# Redesigning a minibinder against an RNase H domain

The target was an RNase H type-1 domain-containing protein from Candidatus Woykebacteria.

Target sequence: MIDQKIYIHADGGARGNPGVAAAGIFLDYPAEKVRLLCGKYLGMATNNFAEYQGVLLGLEKAAELVKGGAEAVFFLDSSLVVNQLNGLFKIKSALLGELNLKVREKEKLFTRVSYTHIPREQNTQADSVVNRTLDAKKDFSQFI

Starting binder: HNVNFEPDLVGMDPYLKGLFRIAHAEFQHAARYLDRKGASRAEKLAEYLYLYKRFQGDHDALAIGVPEDKQRHFRRLLRRLYREFRQ

The two are predicted to dock like this:
């Protein structure tokens, strides 16, 4: 079986830190011709909690869509989160450590998962989903 | 338009030093990008404030267990970085 790639731009943010927070993704699964915007309202949280929730949301939605072996390819604009997920920075927060363990467990659903840092201006679709979710104060999912 | 900034990194916690170097690079990237796109002063100030607050949050997450004097060192350097770019 040839592994298919699912591309996920993920973001998370809070208005304040902590503050009202949301996670957002733009998911592109070309082999199945699927493109998805998905936002998750988090209530009160930190920016970094929200960033990790974006990764978890991406893994959850990709797992629902895969039809076989697949690679999940993440693009994130948080250097801290990318470095922690790639093992280059330690995770000292108990809360972020718990989220990291959840990410590692969900990674097992894919043949490979990768995390790449991108500049903020290259993550506008995921950022827009976060802002839309914060404004609406509720989850949404939209195929485009 | 680049900002001259020569930070004193001596004695910093290794992970906070790495974080500061990332912050400096992201401020420089943002400045170059915003200049190229012809961004207004208001747009530049908004972006620099966003980066400042992002890196304050990243510091708080990364600095657990780091001595307070080293945490203050990072916060002073980050504040100076922000001020240099917003001028």
């Amino acid at each position: 079986m040839i592994d298919q790639k699912i591309y996920i731009h993920a973001d998370g943010g809070a208005r304040g830190n902590p503050g009202v927070a949301a996670a957002g993704i733009f998911l592109d699964y070309p082999a199945e011709k699927v493109r998805l915007l998905c936002g998750k309202y988090l209530g009160m949280a930190t920016n970094n909690f929200a960033e990790y929730q974006g990764v978890l949301l991406g893994l959850e939605k990709a797992a629902e869509l895969v039809k076989g072996g697949a690679e999940a390819v993440f693009f994130l604009d948080s250097s801290l989160v990318v470095n922690q997920l790639n093992g280059l920075f330690k995770i000292k927060s108990a809360l972020l450590g718990e989220l990291n363990l959840k990410v590692r467990e969900k990674e097992k659903l894919f043949t490979r998962v990768s995390y790449t840092h991108i500049p903020r201006e290259q993550n506008t679709q995921a950022d827009s989903v976060v802002n839309r979710t914060l404004d609406a104060k509720k989850d949404f999912s939209q195929f485009i | 338009h680049n900002v001259n900034f020569e930070p004193d990194l001596v004695g910093m916690d290794p992970y906070l030093k790495g974080l500061f170097r990332i912050a400096h690079a992201e401020f420089q990237h943002a400045a170059r990008y915003l200049d190229r796109k012809g961004a207004s002063r208001a747009e530049k100030l908004a972006e620099y404030l966003y980066l400042y607050k992002r890196f304050q949050g990243d510091h708080d997450a990364l600095a657990i267990g780091v001595p307070e004097d080293k945490q203050r060192h990072f916060r002073r350097l980050l504040r100076r970085l922000y001020r240099e770019f917003r001028q």

Every structure and binding outcome here was computed, and none was measured.

## The contacts around target Glu121 and Asn48

We began with H29K, a variant expected to fall far short of the starting design, our running best. In the binder's first helix, His29 had rested against target Pro119 and Glu121, hydrogen-bonding to the latter. Lysine might seem a natural partner for glutamate, but the variant could not be placed reliably, suggesting that positive charge alone was not enough.

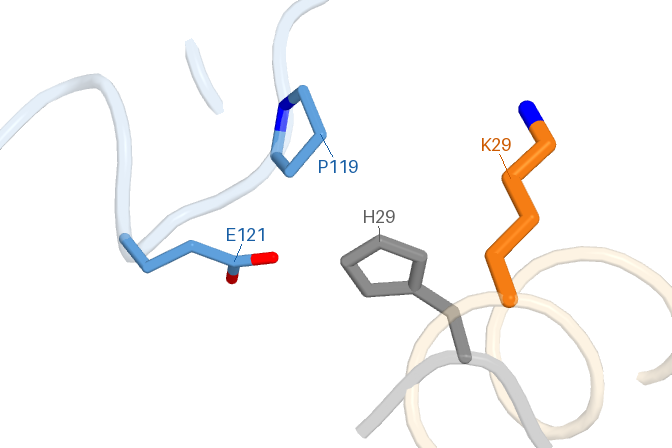
H29K near target Pro119 and Glu121, with the old side chain gray, the new one orange and target residues blue. Here and below, any dashes link polar atoms that lie close in one sampled model; the text follows the consensus of the predictions, so the two can differ.

With D58R, the modelled complex seemed much more loosely bound. Asp58, in the binder's second helix, had hydrogen-bonded to target Asn48 and leaned on Leu80. Arginine reversed the charge and added length, either of which might explain why no convincing arrangement emerged.

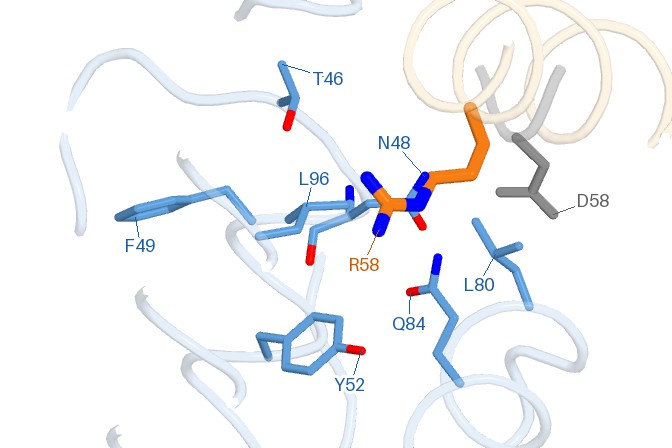
D58R laid onto the earlier pose, near target Asn48, Leu80 and Leu96.

The E47K variant was predicted to be a far worse binder than the running best. Glu47, also in the binder's second helix, had formed a salt bridge with target Arg120. Lysine would probably repel that arginine, and the binder's position became uncertain.

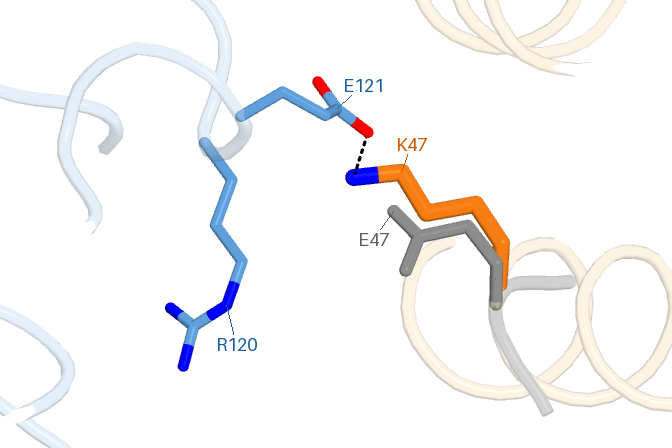
E47K beside target Arg120 and Glu121.

Carrying A61D, the binder formed a stronger predicted interaction than the running best. Ala61, in its second helix, had only grazed target Asn48, Leu80, Lys92 and Leu96. Aspartate hydrogen-bonded to Asn48 and settled against Leu96, apparently putting spare room to use, although binder Arg54 lost some contact with target Asp77. We carried this change forward.

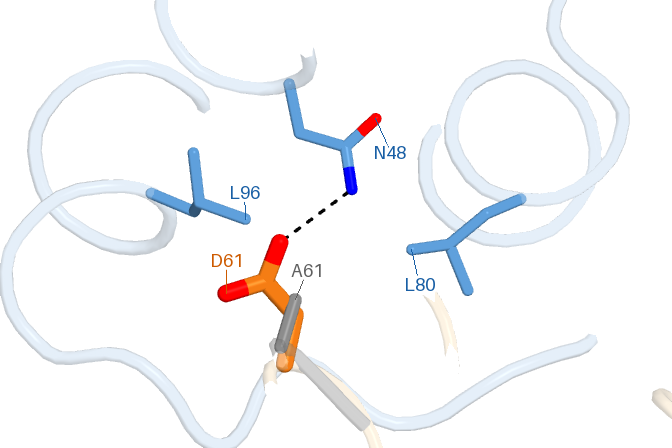
A61D among target Asn48, Leu80 and Leu96.

## Along the binder's two interface helices

Given I22R, the next variant was expected to bind less well than the new running best. Ile22, in the binder's first helix, had lain against target Ser79 and Phe89. Arginine kept Ser79 but lost Phe89, whose ring probably preferred a hydrophobic neighbour.

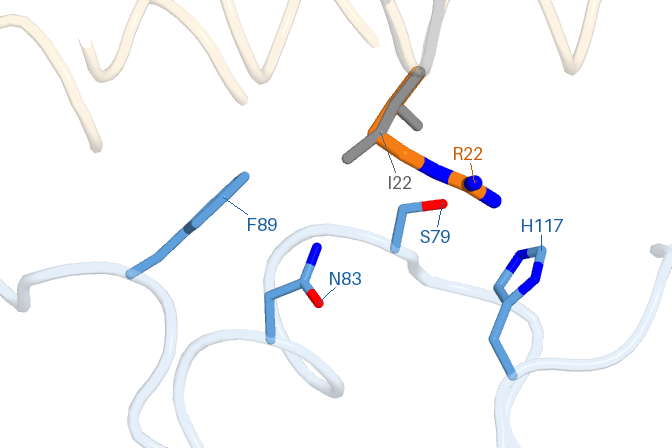
I22R with target Ser79, Asn83, Phe89 and His117.

With E47W, the predicted complex seemed looser. Tryptophan lay against target Arg120 and Glu121, but the salt bridge was gone, and binder His29 no longer nestled against Glu121. A broad ring was apparently a poor exchange for a complementary charge.

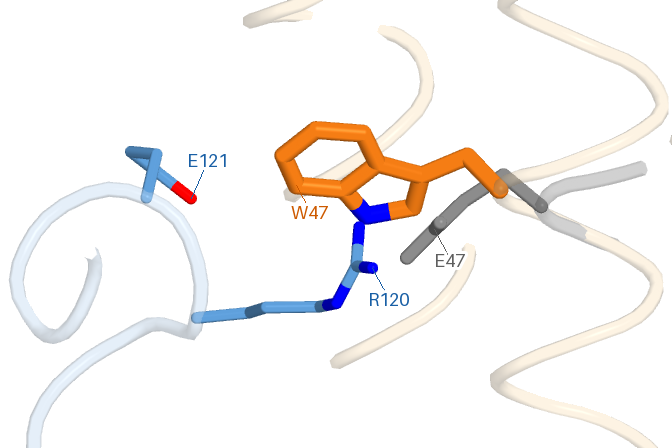
E47W next to target Arg120 and Glu121.

The H29M variant was modelled as a much worse binder than the running best. Methionine touched target His117 instead of Pro119 and Glu121, and the whole binder shifted. Its Tyr15 and Ile22 found new contacts, while its Asp61, Leu62 and Ile64 slipped away from target Leu96, Phe89 and Lys92, respectively. The polar link to Glu121 may have helped hold the binder in register.

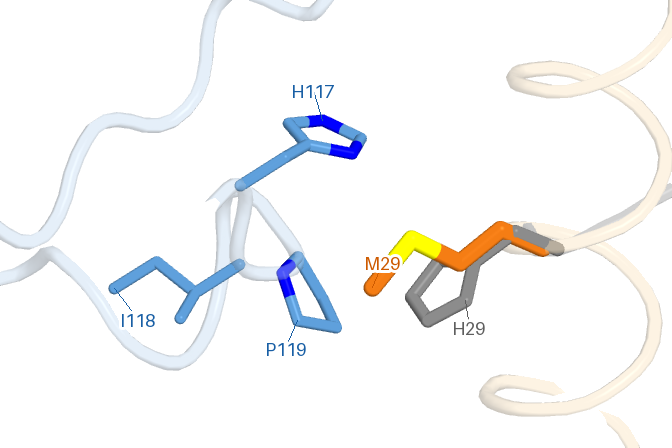
H29M near target His117, Ile118 and Pro119, with the old binder laid onto the new pose.

Carrying D58S, the binder had a far weaker computed interaction. Serine still touched target Leu80 but made no hydrogen bond to Asn48, perhaps being too short. Binder Glu26 gained a hydrogen bond to target His117, and binder Asp61 fitted more closely against Asn48, without making up the difference.

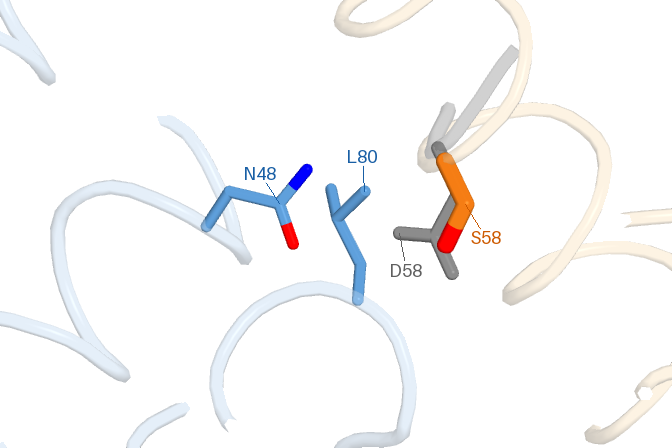
D58S beside target Asn48 and Leu80.

Given E47Y, the variant was expected to trail the running best by a wide margin. Tyrosine lay against target Arg120 and hydrogen-bonded to Glu121, while binder Ile22 and His29 lost packing with target Ser79 and Glu121, respectively. Like lysine and tryptophan, it lacked the negative charge that seemed to matter here.

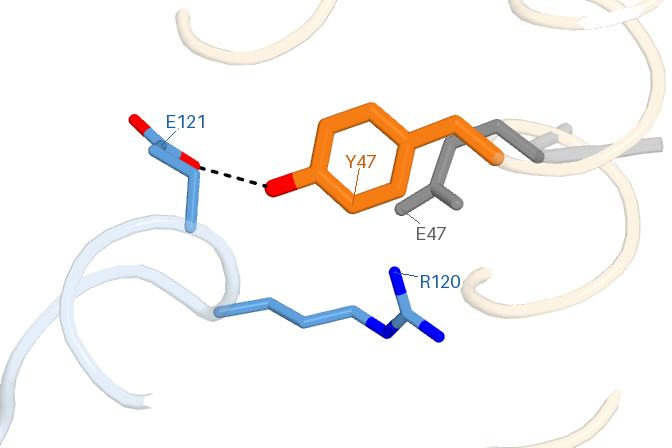
E47Y with target Arg120 and Glu121.

With H29R, the modelled complex seemed about as tightly bound as the running best. Arginine stayed against target Pro119 and formed a salt bridge with Glu121, while binder Tyr50 gained a hydrogen bond to target Arg120. Like histidine, arginine has a flat, nitrogen-bearing group, which may have let it serve where lysine and methionine had not. With no clear gain, we kept histidine.

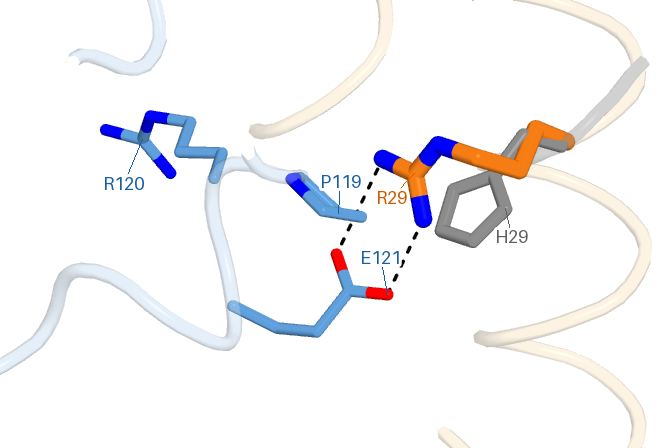
H29R alongside target Pro119, Arg120 and Glu121.

The I22E variant was predicted to be a much poorer binder. Glutamate, like arginine before it, kept target Ser79 and lost Phe89, and a new hydrogen bond from binder Glu26 to target His117 did not compensate. Both charges had now done badly, pointing to a need for hydrophobic contact.

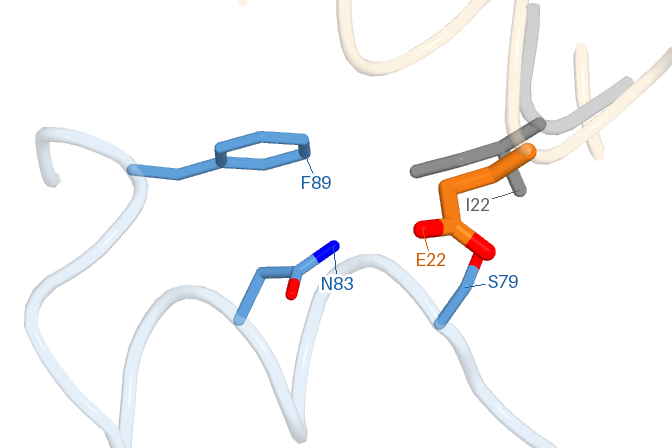
I22E near target Ser79, Asn83 and Phe89.

Carrying D58W, the binder formed a much weaker predicted interaction than the running best. Tryptophan still hydrogen-bonded to target Asn48 and spread across Ser78, Ser79 and Leu80, but binder Asp61 lost target Leu96. That hydrogen bond was therefore not the whole story, and aspartate's size or charge probably mattered too.

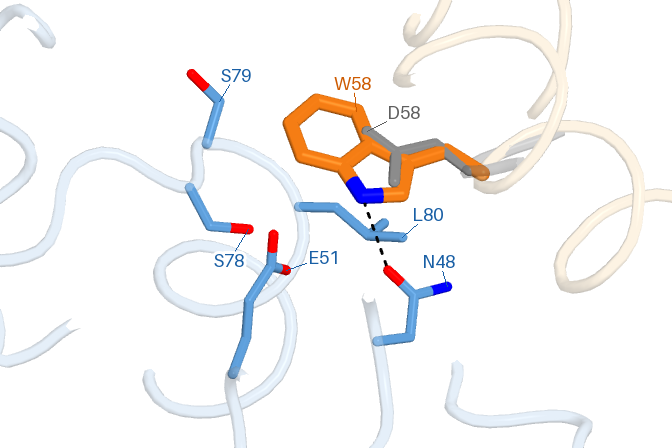
D58W among target Asn48, Glu51, Ser78, Ser79 and Leu80.

## The binder's loop at target Lys92

Given I64W, the variant was expected to fall well below the running best. Ile64, in the loop after the binder's second helix, had fitted against target Lys92 and Ser93, its backbone hydrogen-bonding to Lys92. Tryptophan merely brushed Lys92 and lost that bond, possibly because its ring was too bulky.

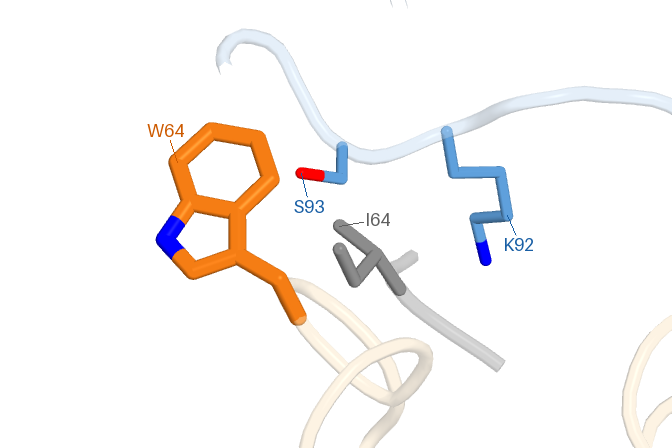
I64W beside target Lys92 and Ser93.

With I64Y, the computed complex seemed more loosely bound. Tyrosine preserved contact with target Lys92 and Ser93, which may explain why it cost less than tryptophan, and binder Asp61 gained packing with target Asn48. Yet the backbone hydrogen bond was again missing, suggesting that the compact isoleucine positioned the loop better.

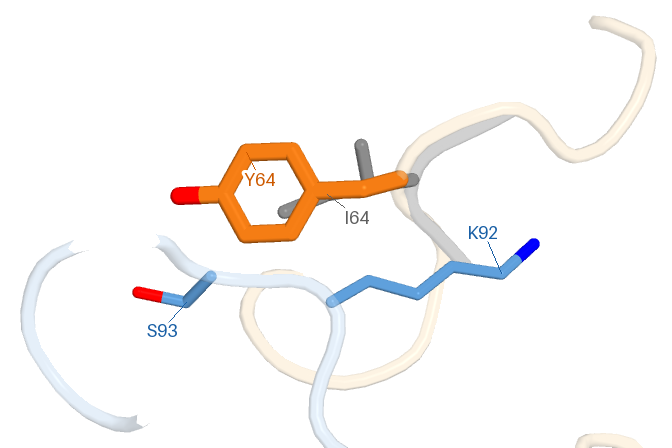
I64Y beside target Lys92 and Ser93.

## In and beside the helical face

The D58K variant was predicted to be a far worse binder than the running best. Lysine left target Asn48 and Leu80 and only skimmed Asn17. The binder moved, gaining some contacts but losing the hydrogen bonds from its His29 to target Glu121 and its Asp61 to target Asn48. As with arginine, a long, positive side chain seemed ill suited here.

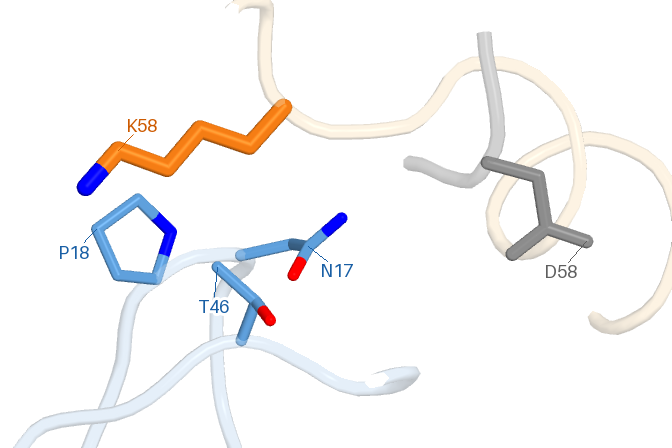
D58K near target Asn17, Pro18 and Thr46, with the old binder laid onto the new pose.

Carrying F27M, the binder formed a stronger predicted interaction than the running best. Neither phenylalanine nor methionine at this first-helix position made lasting contact with the target. Elsewhere, binder Glu26 and Tyr50 gained hydrogen bonds to target His117 and Arg120, respectively, and binder Arg54 regained its packing with target Asp77. Flexible methionine may have let the helices settle differently, but those hydrogen bonds had also appeared in variants that brought no gain, so the contacts did not fully explain the result. We kept the change.

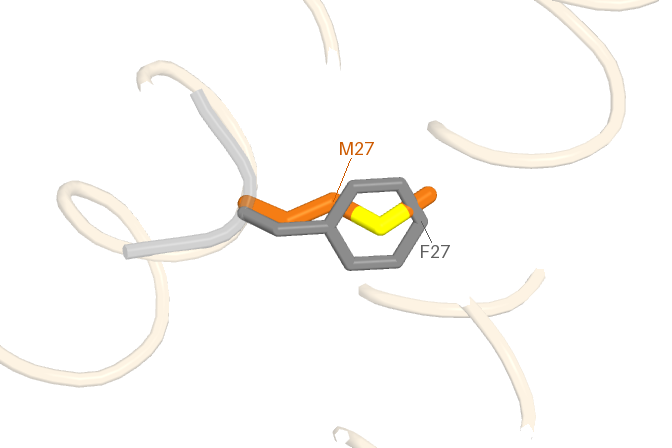
F27M, with no target residue close enough to be drawn.

## What this target wants from a binder

The best design overall combined A61D and F27M. It had a confidently modelled interface and was predicted to bind far better than the starting design.

Final binder: HNVNFEPDLVGMDPYLKGLFRIAHAEMQHAARYLDRKGASRAEKLAEYLYLYKRFQGDHDDLAIGVPEDKQRHFRRLLRRLYREFRQ

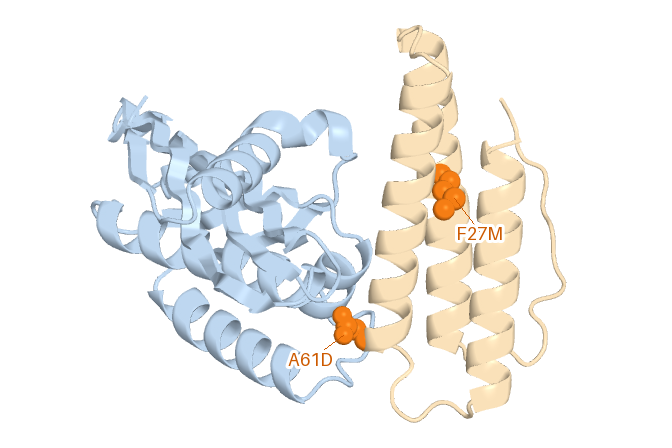
The final complex, with the target pale blue, the binder pale orange and the changed side chains as orange spheres.

The predictions favored small acidic side chains at binder positions 58 and 61, both hydrogen-bonding to target Asn48, and glutamate at 47, paired with target Arg120. Binder position 29 needed a side chain that could both rest on target Pro119 and bond to Glu121, as histidine and arginine did. Isoleucine was preferred at 22, against target Phe89, and at 64, against target Lys92 and Ser93. Away from the contact surface, methionine was favored over phenylalanine at 27.

Other binder residues supported the modelled interface but were never varied. Tyr15 and Leu62 touched target Phe89, Glu26 hydrogen-bonded to target Ser79 and His117, Tyr33 and Tyr50 lay against target Glu121 and Arg120, respectively, and Arg54 formed salt bridges with target Glu51 and Asp77.

The predictions argued against either charge at binder position 22, lysine or methionine at 29, positive charge at 47 or 58, serine at 58, and large aromatic rings at 47, 58 or 64. Where a side chain already matched its partner in size and chemistry, they favored leaving it in place.